# Changing a minibinder against a bacterial PIN domain protein

The target is a PIN domain-containing protein from bacteria.

Target sequence: MSRYLLGPRCLLWMANQEPATLEWFSTIRPLDCIVSDLSMAIAKAAVAEAFHDLRDRNEWFSLLDALYANLRAEGASMLTSVDNKVLERFIEWRNFAPLDSQGPRGTAPLAQDLRLLIATADLLKVCYTEPANLYLTQAAARGVAVHAL

Starting binder: SASKELFKELDLLQKYSGKDEKKADEAYNKMLKIVETGKLTLEDARELARRNNKFFEKNNPDEHFYAVLKQAFVNRKLFEKLKEMKERGEIS

Predicted structure:
């Protein structure tokens, strides 16, 4: 039975009610989902950087907060901190240099906070769930369970 | 037409994102205004969604994630407006 660590872009698409993402979500149980506060922070940071109009930005924040509350109410596991063992795994993988093929400026080295989420998924032996991206393929090649949307 | 203007501004958003963010923001804000004030159809919304999906799925160094977010937001605003119009009986 698979458990899913929801990545920040997955959370953005769920919050925005993207049909393909919601269709996938309808095939799983919310109680099998794991939501990291790090994923939420990364999602909100992307919104803050992309949107200069405060009303647009706050609308996105409200969508993300509502999603978080709904997932928690439906039994998803909430990770409110980064475990020291995640940090140890992150350091062990210092030579893992994946590429984000959908970054803010095109293909670029993967942001360190996303590497922390990959380490989290590996430590917990859960399926890291994000939109299709080169870094997911690279994580899978290292043995991390991934689900590409 | 509003449809023509919307997709012209989408092309500009995609062109300038990652290169000239002021021009990208100008295009984004024009798209929002066109959605707010223009006469757009369900077919326009479907096409915008189709282009957003294409932009989202491409592994292309010239694509910019902030543009993807802006496109997704405009698309949601368009669907919300069309839903309101249907509830008021202004479209079918």

All structures and binding outcomes here are computed predictions, not measurements.

## 1. L69V

The binder's Leu69, on helix 4, nestles against the target's Leu12, Trp13, Ala46 and Phe51. Does L69V strengthen predicted binding over the starting design?

No, it weakens sharply, and the variant cannot be placed reliably on the target. Valine is probably too short to fill this hydrophobic pocket.

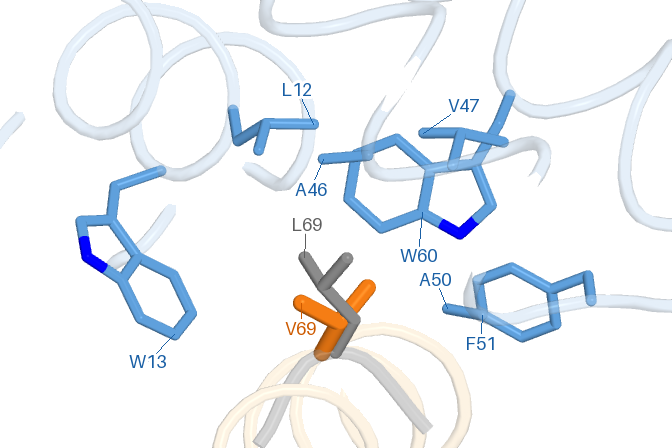
L69V, with the old side chain in gray, the new in orange and target residues, including Leu12, Trp13 and Phe51, in blue. The close-ups each come from a single predicted structure, whose polar contacts are dashed; the text goes by what most predictions agree on, which may be fewer bonds.

## 2. E9Q

The binder's Glu9, on helix 1, has no consistent contact with the target. Is E9Q predicted to enhance affinity, reduce it or leave it alone?

It enhances it greatly, and this variant becomes the running best. Gln9 has no consistent partner either, while the binder's Phe56 and Arg76 lose contacts with the target's Gln102 and Leu63, respectively. The change removes a negative charge, but the contacts don't explain the gain.

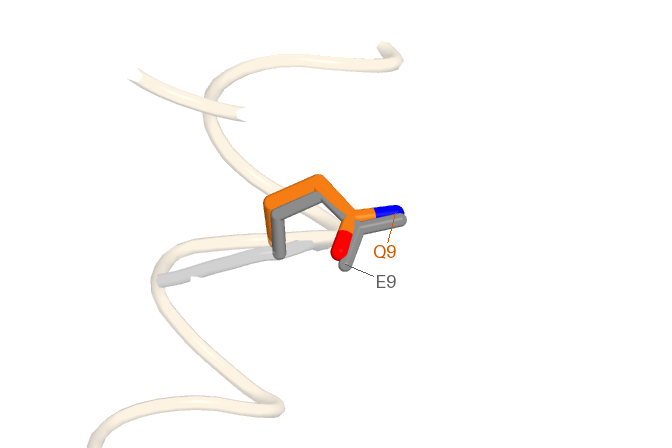
E9Q, with no target residue near enough to draw.

## 3. L69V

With Gln9 in place, the binder's Leu69 touches the target's Leu12, Trp13, Phe51 and Trp60. Is L69V modelled as a stronger or weaker binder than the running best?

Much weaker, again without a reliable placement. The pocket seems to need leucine's reach in this background too.

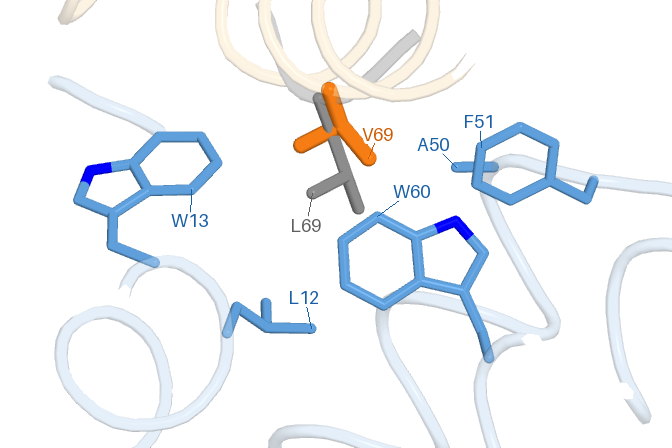
L69V among the target's Leu12, Trp13, Ala50, Phe51 and Trp60.

## 4. F56N

The binder's Phe56, on helix 3, only grazes the target's Gln102 and Pro131. Does F56N improve predicted binding?

No, it is a large regression, and no convincing bound arrangement emerges. Such light contacts hardly explain the loss, though the aromatic ring may support the binder's own structure in a way that small, polar asparagine cannot.

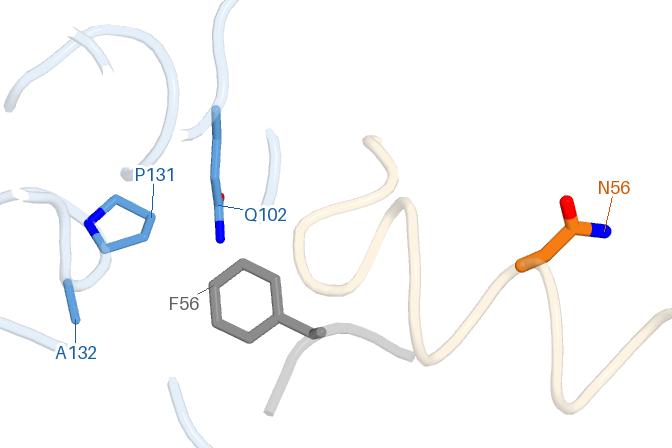
F56N overlaid on the earlier design's pose, beside the target's Gln102, Pro131 and Ala132.

## 5. D25G

The binder's Asp25, on helix 2, hydrogen-bonds to the target's His52. Does D25G bring stronger predicted binding?

No, it weakens greatly. Gly25 makes no lasting target contact, and the binder shifts. Both the lost hydrogen bond and glycine's tendency to loosen helices may contribute.

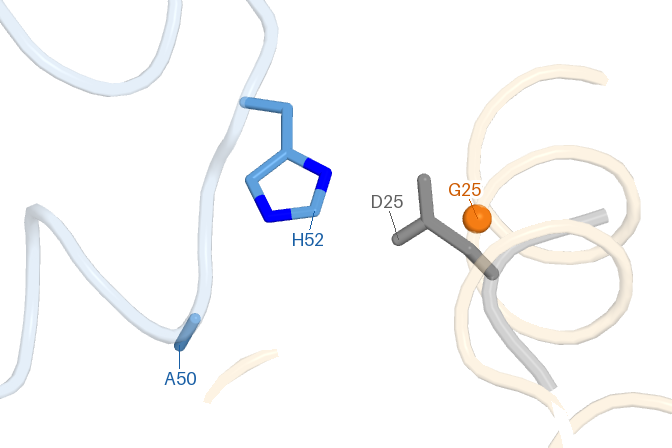
D25G near the target's Ala50 and His52.

## 6. Y66P

The binder's Tyr66, early in helix 4, lies against the target's Ala46, Glu49, Ala50 and Pro104. Is Y66P expected to raise affinity, lower it or be neutral?

It raises it, and joins E9Q in the running best. Pro66 keeps only the Glu49 and Ala50 contacts. The binder's Phe56 now touches the target's Arg9 and Asn133, with a backbone hydrogen bond to the latter, while Leu69 loses the target's Trp13. Proline is often tolerated in a helix's first turn, and its compact, rigid ring may seat this end better.

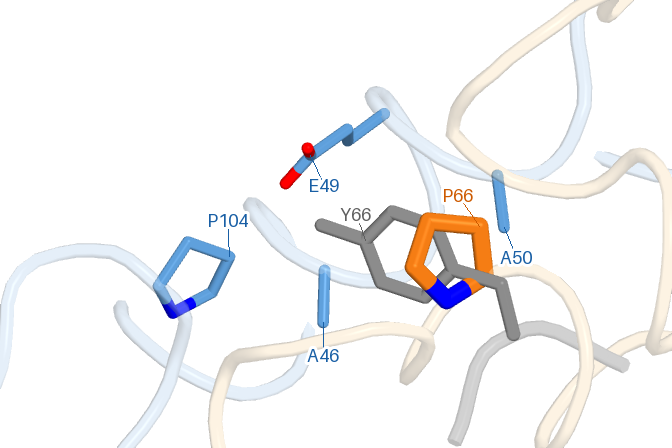
Y66P beside the target's Ala46, Glu49, Ala50 and Pro104.

## 7. L69F

The binder's Leu69 now sits among the target's Leu12, Ala46, Val47, Ala50, Phe51 and Trp60. Is L69F predicted to bind more strongly or more weakly?

Far more weakly. Phe69 reaches the target's Trp13 but loses Ala46, Val47 and Ala50. The binder moves, and new contacts through its Glu63 and Lys70 come with losses at its Phe56. The ring is probably too bulky for the pocket.

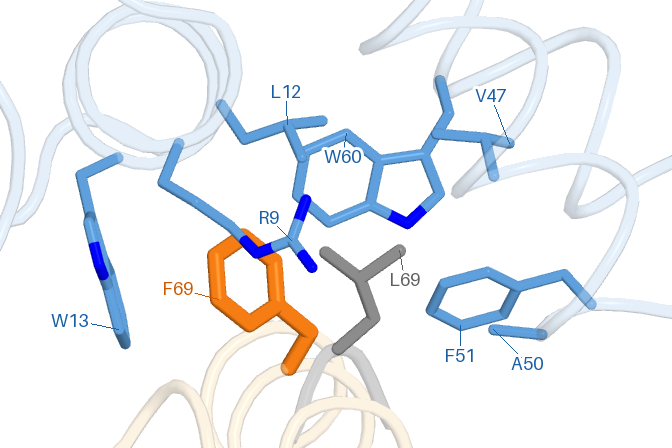
L69F among target residues including Leu12, Trp13, Phe51 and Trp60.

## 8. K70R

The binder's Lys70, on helix 4, rests on the target's Ala50 and Phe51. Is K70R an improvement in computed binding?

No, a regression. Arg70 keeps Phe51 and hydrogen-bonds to the Ala50 backbone, but the binder repositions. Despite other new contacts, its Phe56 loses the target's Arg9 and Pro131 and the hydrogen bond to Asn133. Accommodating arginine's broader tip may cost more than it returns.

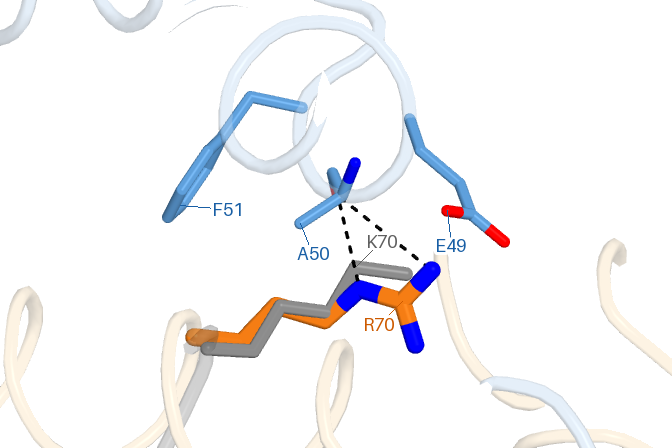
K70R next to the target's Glu49, Ala50 and Phe51.

## 9. P61D

Pro61, in a binder loop, makes a backbone hydrogen bond to the target's Arg9 and touches its Leu110, Asn133 and Tyr135. Does P61D strengthen predicted binding?

Yes, and it is carried forward with E9Q and Y66P. The binder shifts, with Asp61 meeting the target's Gln102 and hydrogen-bonding to its Gly103 backbone. The binder's Asn60 gains a hydrogen bond to the target's Ala132 backbone, and Phe56 trades the target's Arg9 and Asn133 for Trp13. A more flexible loop with a short hydrogen-bond acceptor likely fits these target loops better.

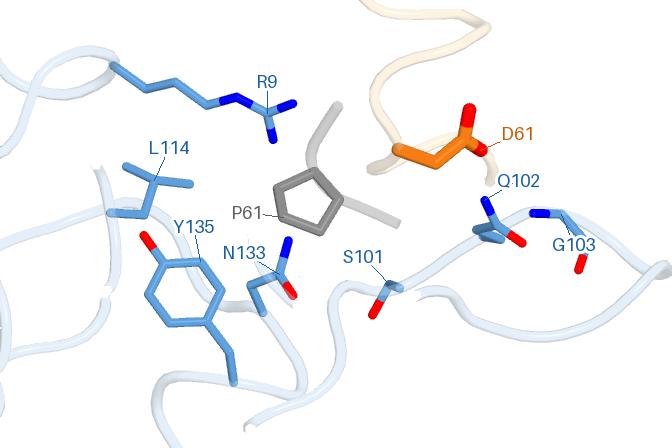
P61D with target residues including Arg9, Gln102, Gly103 and Asn133.

## 10. D61E

The binder's Asp61 engages the target's Gln102 and Gly103. Is D61E, one carbon longer, predicted to be affinity-enhancing, affinity-reducing or neutral?

Affinity-reducing. Glu61 only brushes the target's Arg9, Gln102 and Gly103, and the hydrogen bond is gone. Since the charge is unchanged, the extra length probably misplaces the carboxylate.

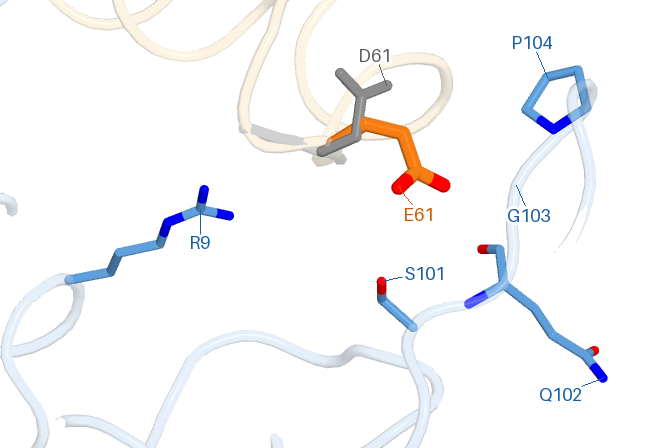
D61E near the target's Arg9 and Ser101 through Pro104.

## 11. H64A

The binder's His64, near the start of helix 4, has no regular target partner in the running best. Does H64A make a stronger or weaker binder in the model?

Weaker. Ala64 just skims the target's Pro104, and the binder's Asp25 regains its hydrogen bond to the target's His52. The contacts offer no clear reason for the decline.

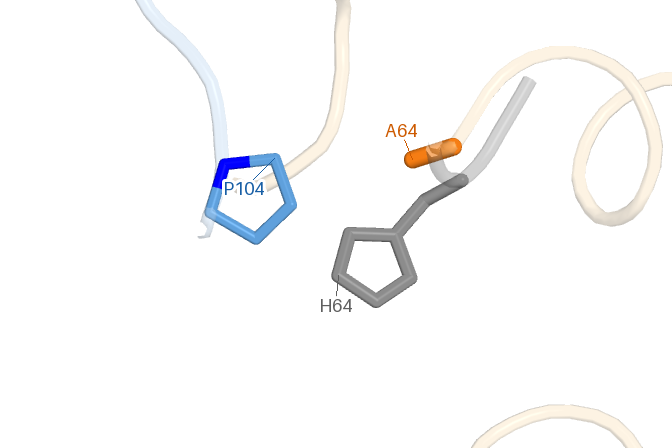
H64A beside the target's Pro104.

## 12. L69F

With Asp61 present, the binder's Leu69 contacts the target's Leu12, Trp13, Ala46, Ala50, Phe51 and Trp60. Does L69F improve predicted binding in this setting?

No, it is a large step back. Phe69 gains the target's Val47 but loses both alanines. The binder's Asp61 and Glu63 add contacts, yet its Phe56 leaves the target's Trp13 and Pro131. Again, the pocket appears to suit leucine's shape.

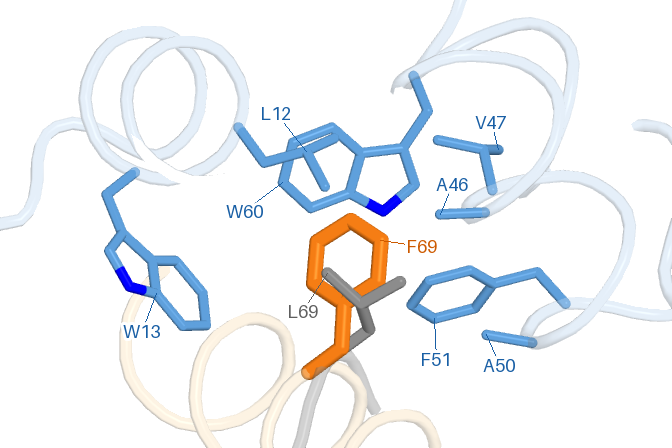
L69F with target residues including Leu12, Trp13, Val47, Phe51 and Trp60.

## 13. P66R

The binder's Pro66 now touches just the target's Ala50. Does P66R bring stronger computed binding than the running best?

No, it weakens, although Arg66 reaches the target's Glu49 as well as Ala50. Tyrosine and arginine both touch more than proline and fare worse, suggesting that compactness or backbone rigidity matters more here.

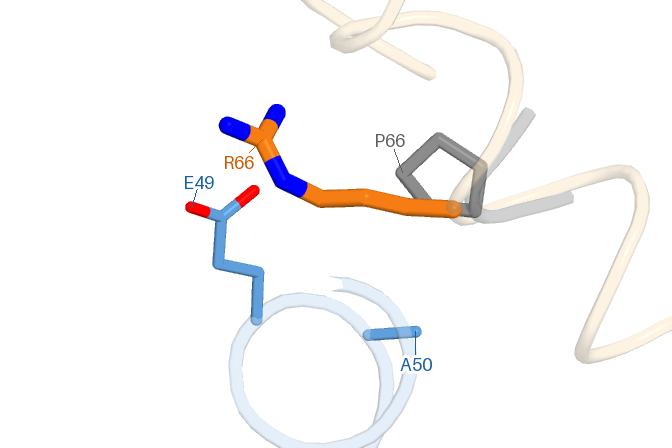
P66R beside the target's Glu49 and Ala50.

## 14. N53Q

The binder's Asn53, on helix 3, makes no persistent target contact. Should N53Q be expected to raise affinity, lower it or be neutral?

It is about neutral, so the running best keeps Asn53. Gln53 finds no partner either, which probably explains why swapping one amide for another matters little.

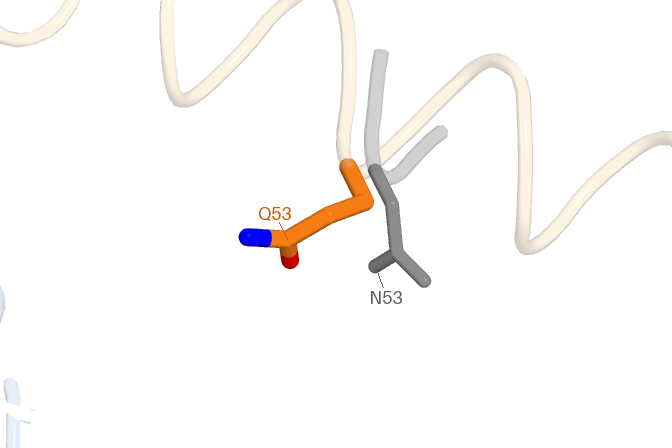
N53Q, with no target residue close enough to show.

## 15. R76S

The binder's Arg76, on helix 4, lies along the target's Asn16 and Leu63. Is R76S an improvement in predicted binding?

No, a major regression, leaving no dependable model of the complex. Serine is presumably too short to cover the surface that arginine's long side chain reaches.

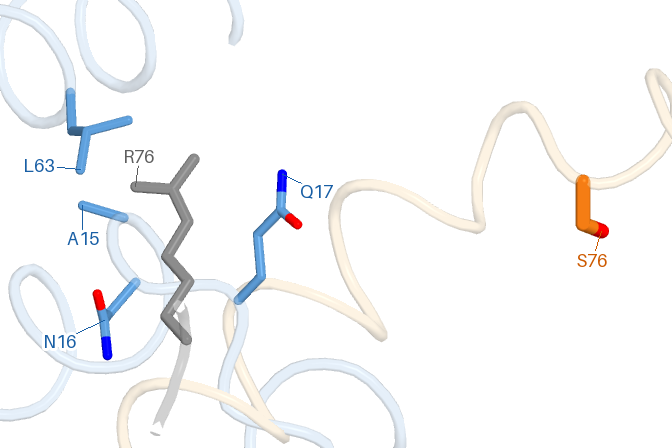
R76S overlaid on the earlier design's pose, near the target's Ala15, Asn16, Gln17 and Leu63.

## What this target wants

The best design overall is E9Q + P61D + Y66P. Its interface is modelled with confidence, and it is predicted to bind far better than the start.

Final binder: SASKELFKQLDLLQKYSGKDEKKADEAYNKMLKIVETGKLTLEDARELARRNNKFFEKNNDDEHFPAVLKQAFVNRKLFEKLKEMKERGEIS

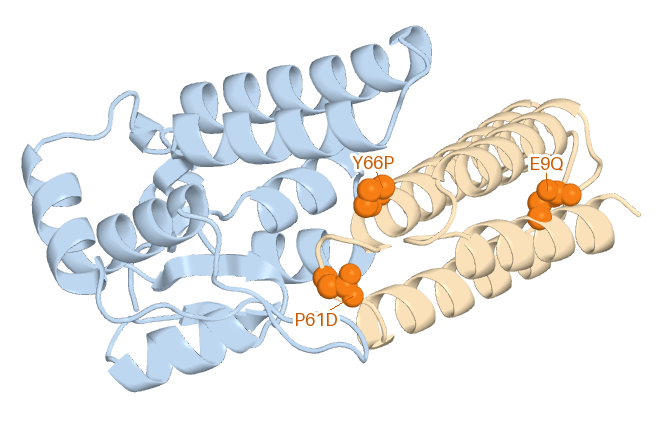
The final complex, with the target in pale blue, the binder in pale orange and the side chains changed by E9Q + P61D + Y66P as orange spheres.

The predictions favor a hydrophobic face on the binder's helix 4, where Phe65, Val68, Leu69 and Phe73 together cover the target's Leu12, Trp13, Phe51 and Trp60. Of those binder positions only 69 is varied, and leucine far outperforms both smaller valine and larger phenylalanine.

Around that core, they favor a binder with aromatic Phe56, long Arg76 and aspartate over glycine at 25. They also prefer short, acidic Asp61 facing the target's Gly103 backbone, and compact Pro66 against the target's Ala50. Glutamine over glutamate at binder position 9 and histidine over alanine at 64 are preferences the contacts don't explain.

The predictions argue against shrinking the binder's Phe56 or Arg76, and against assuming that similar side chains are interchangeable: L69V, K70R and D61E all preserve the broad chemistry, yet all lower predicted affinity.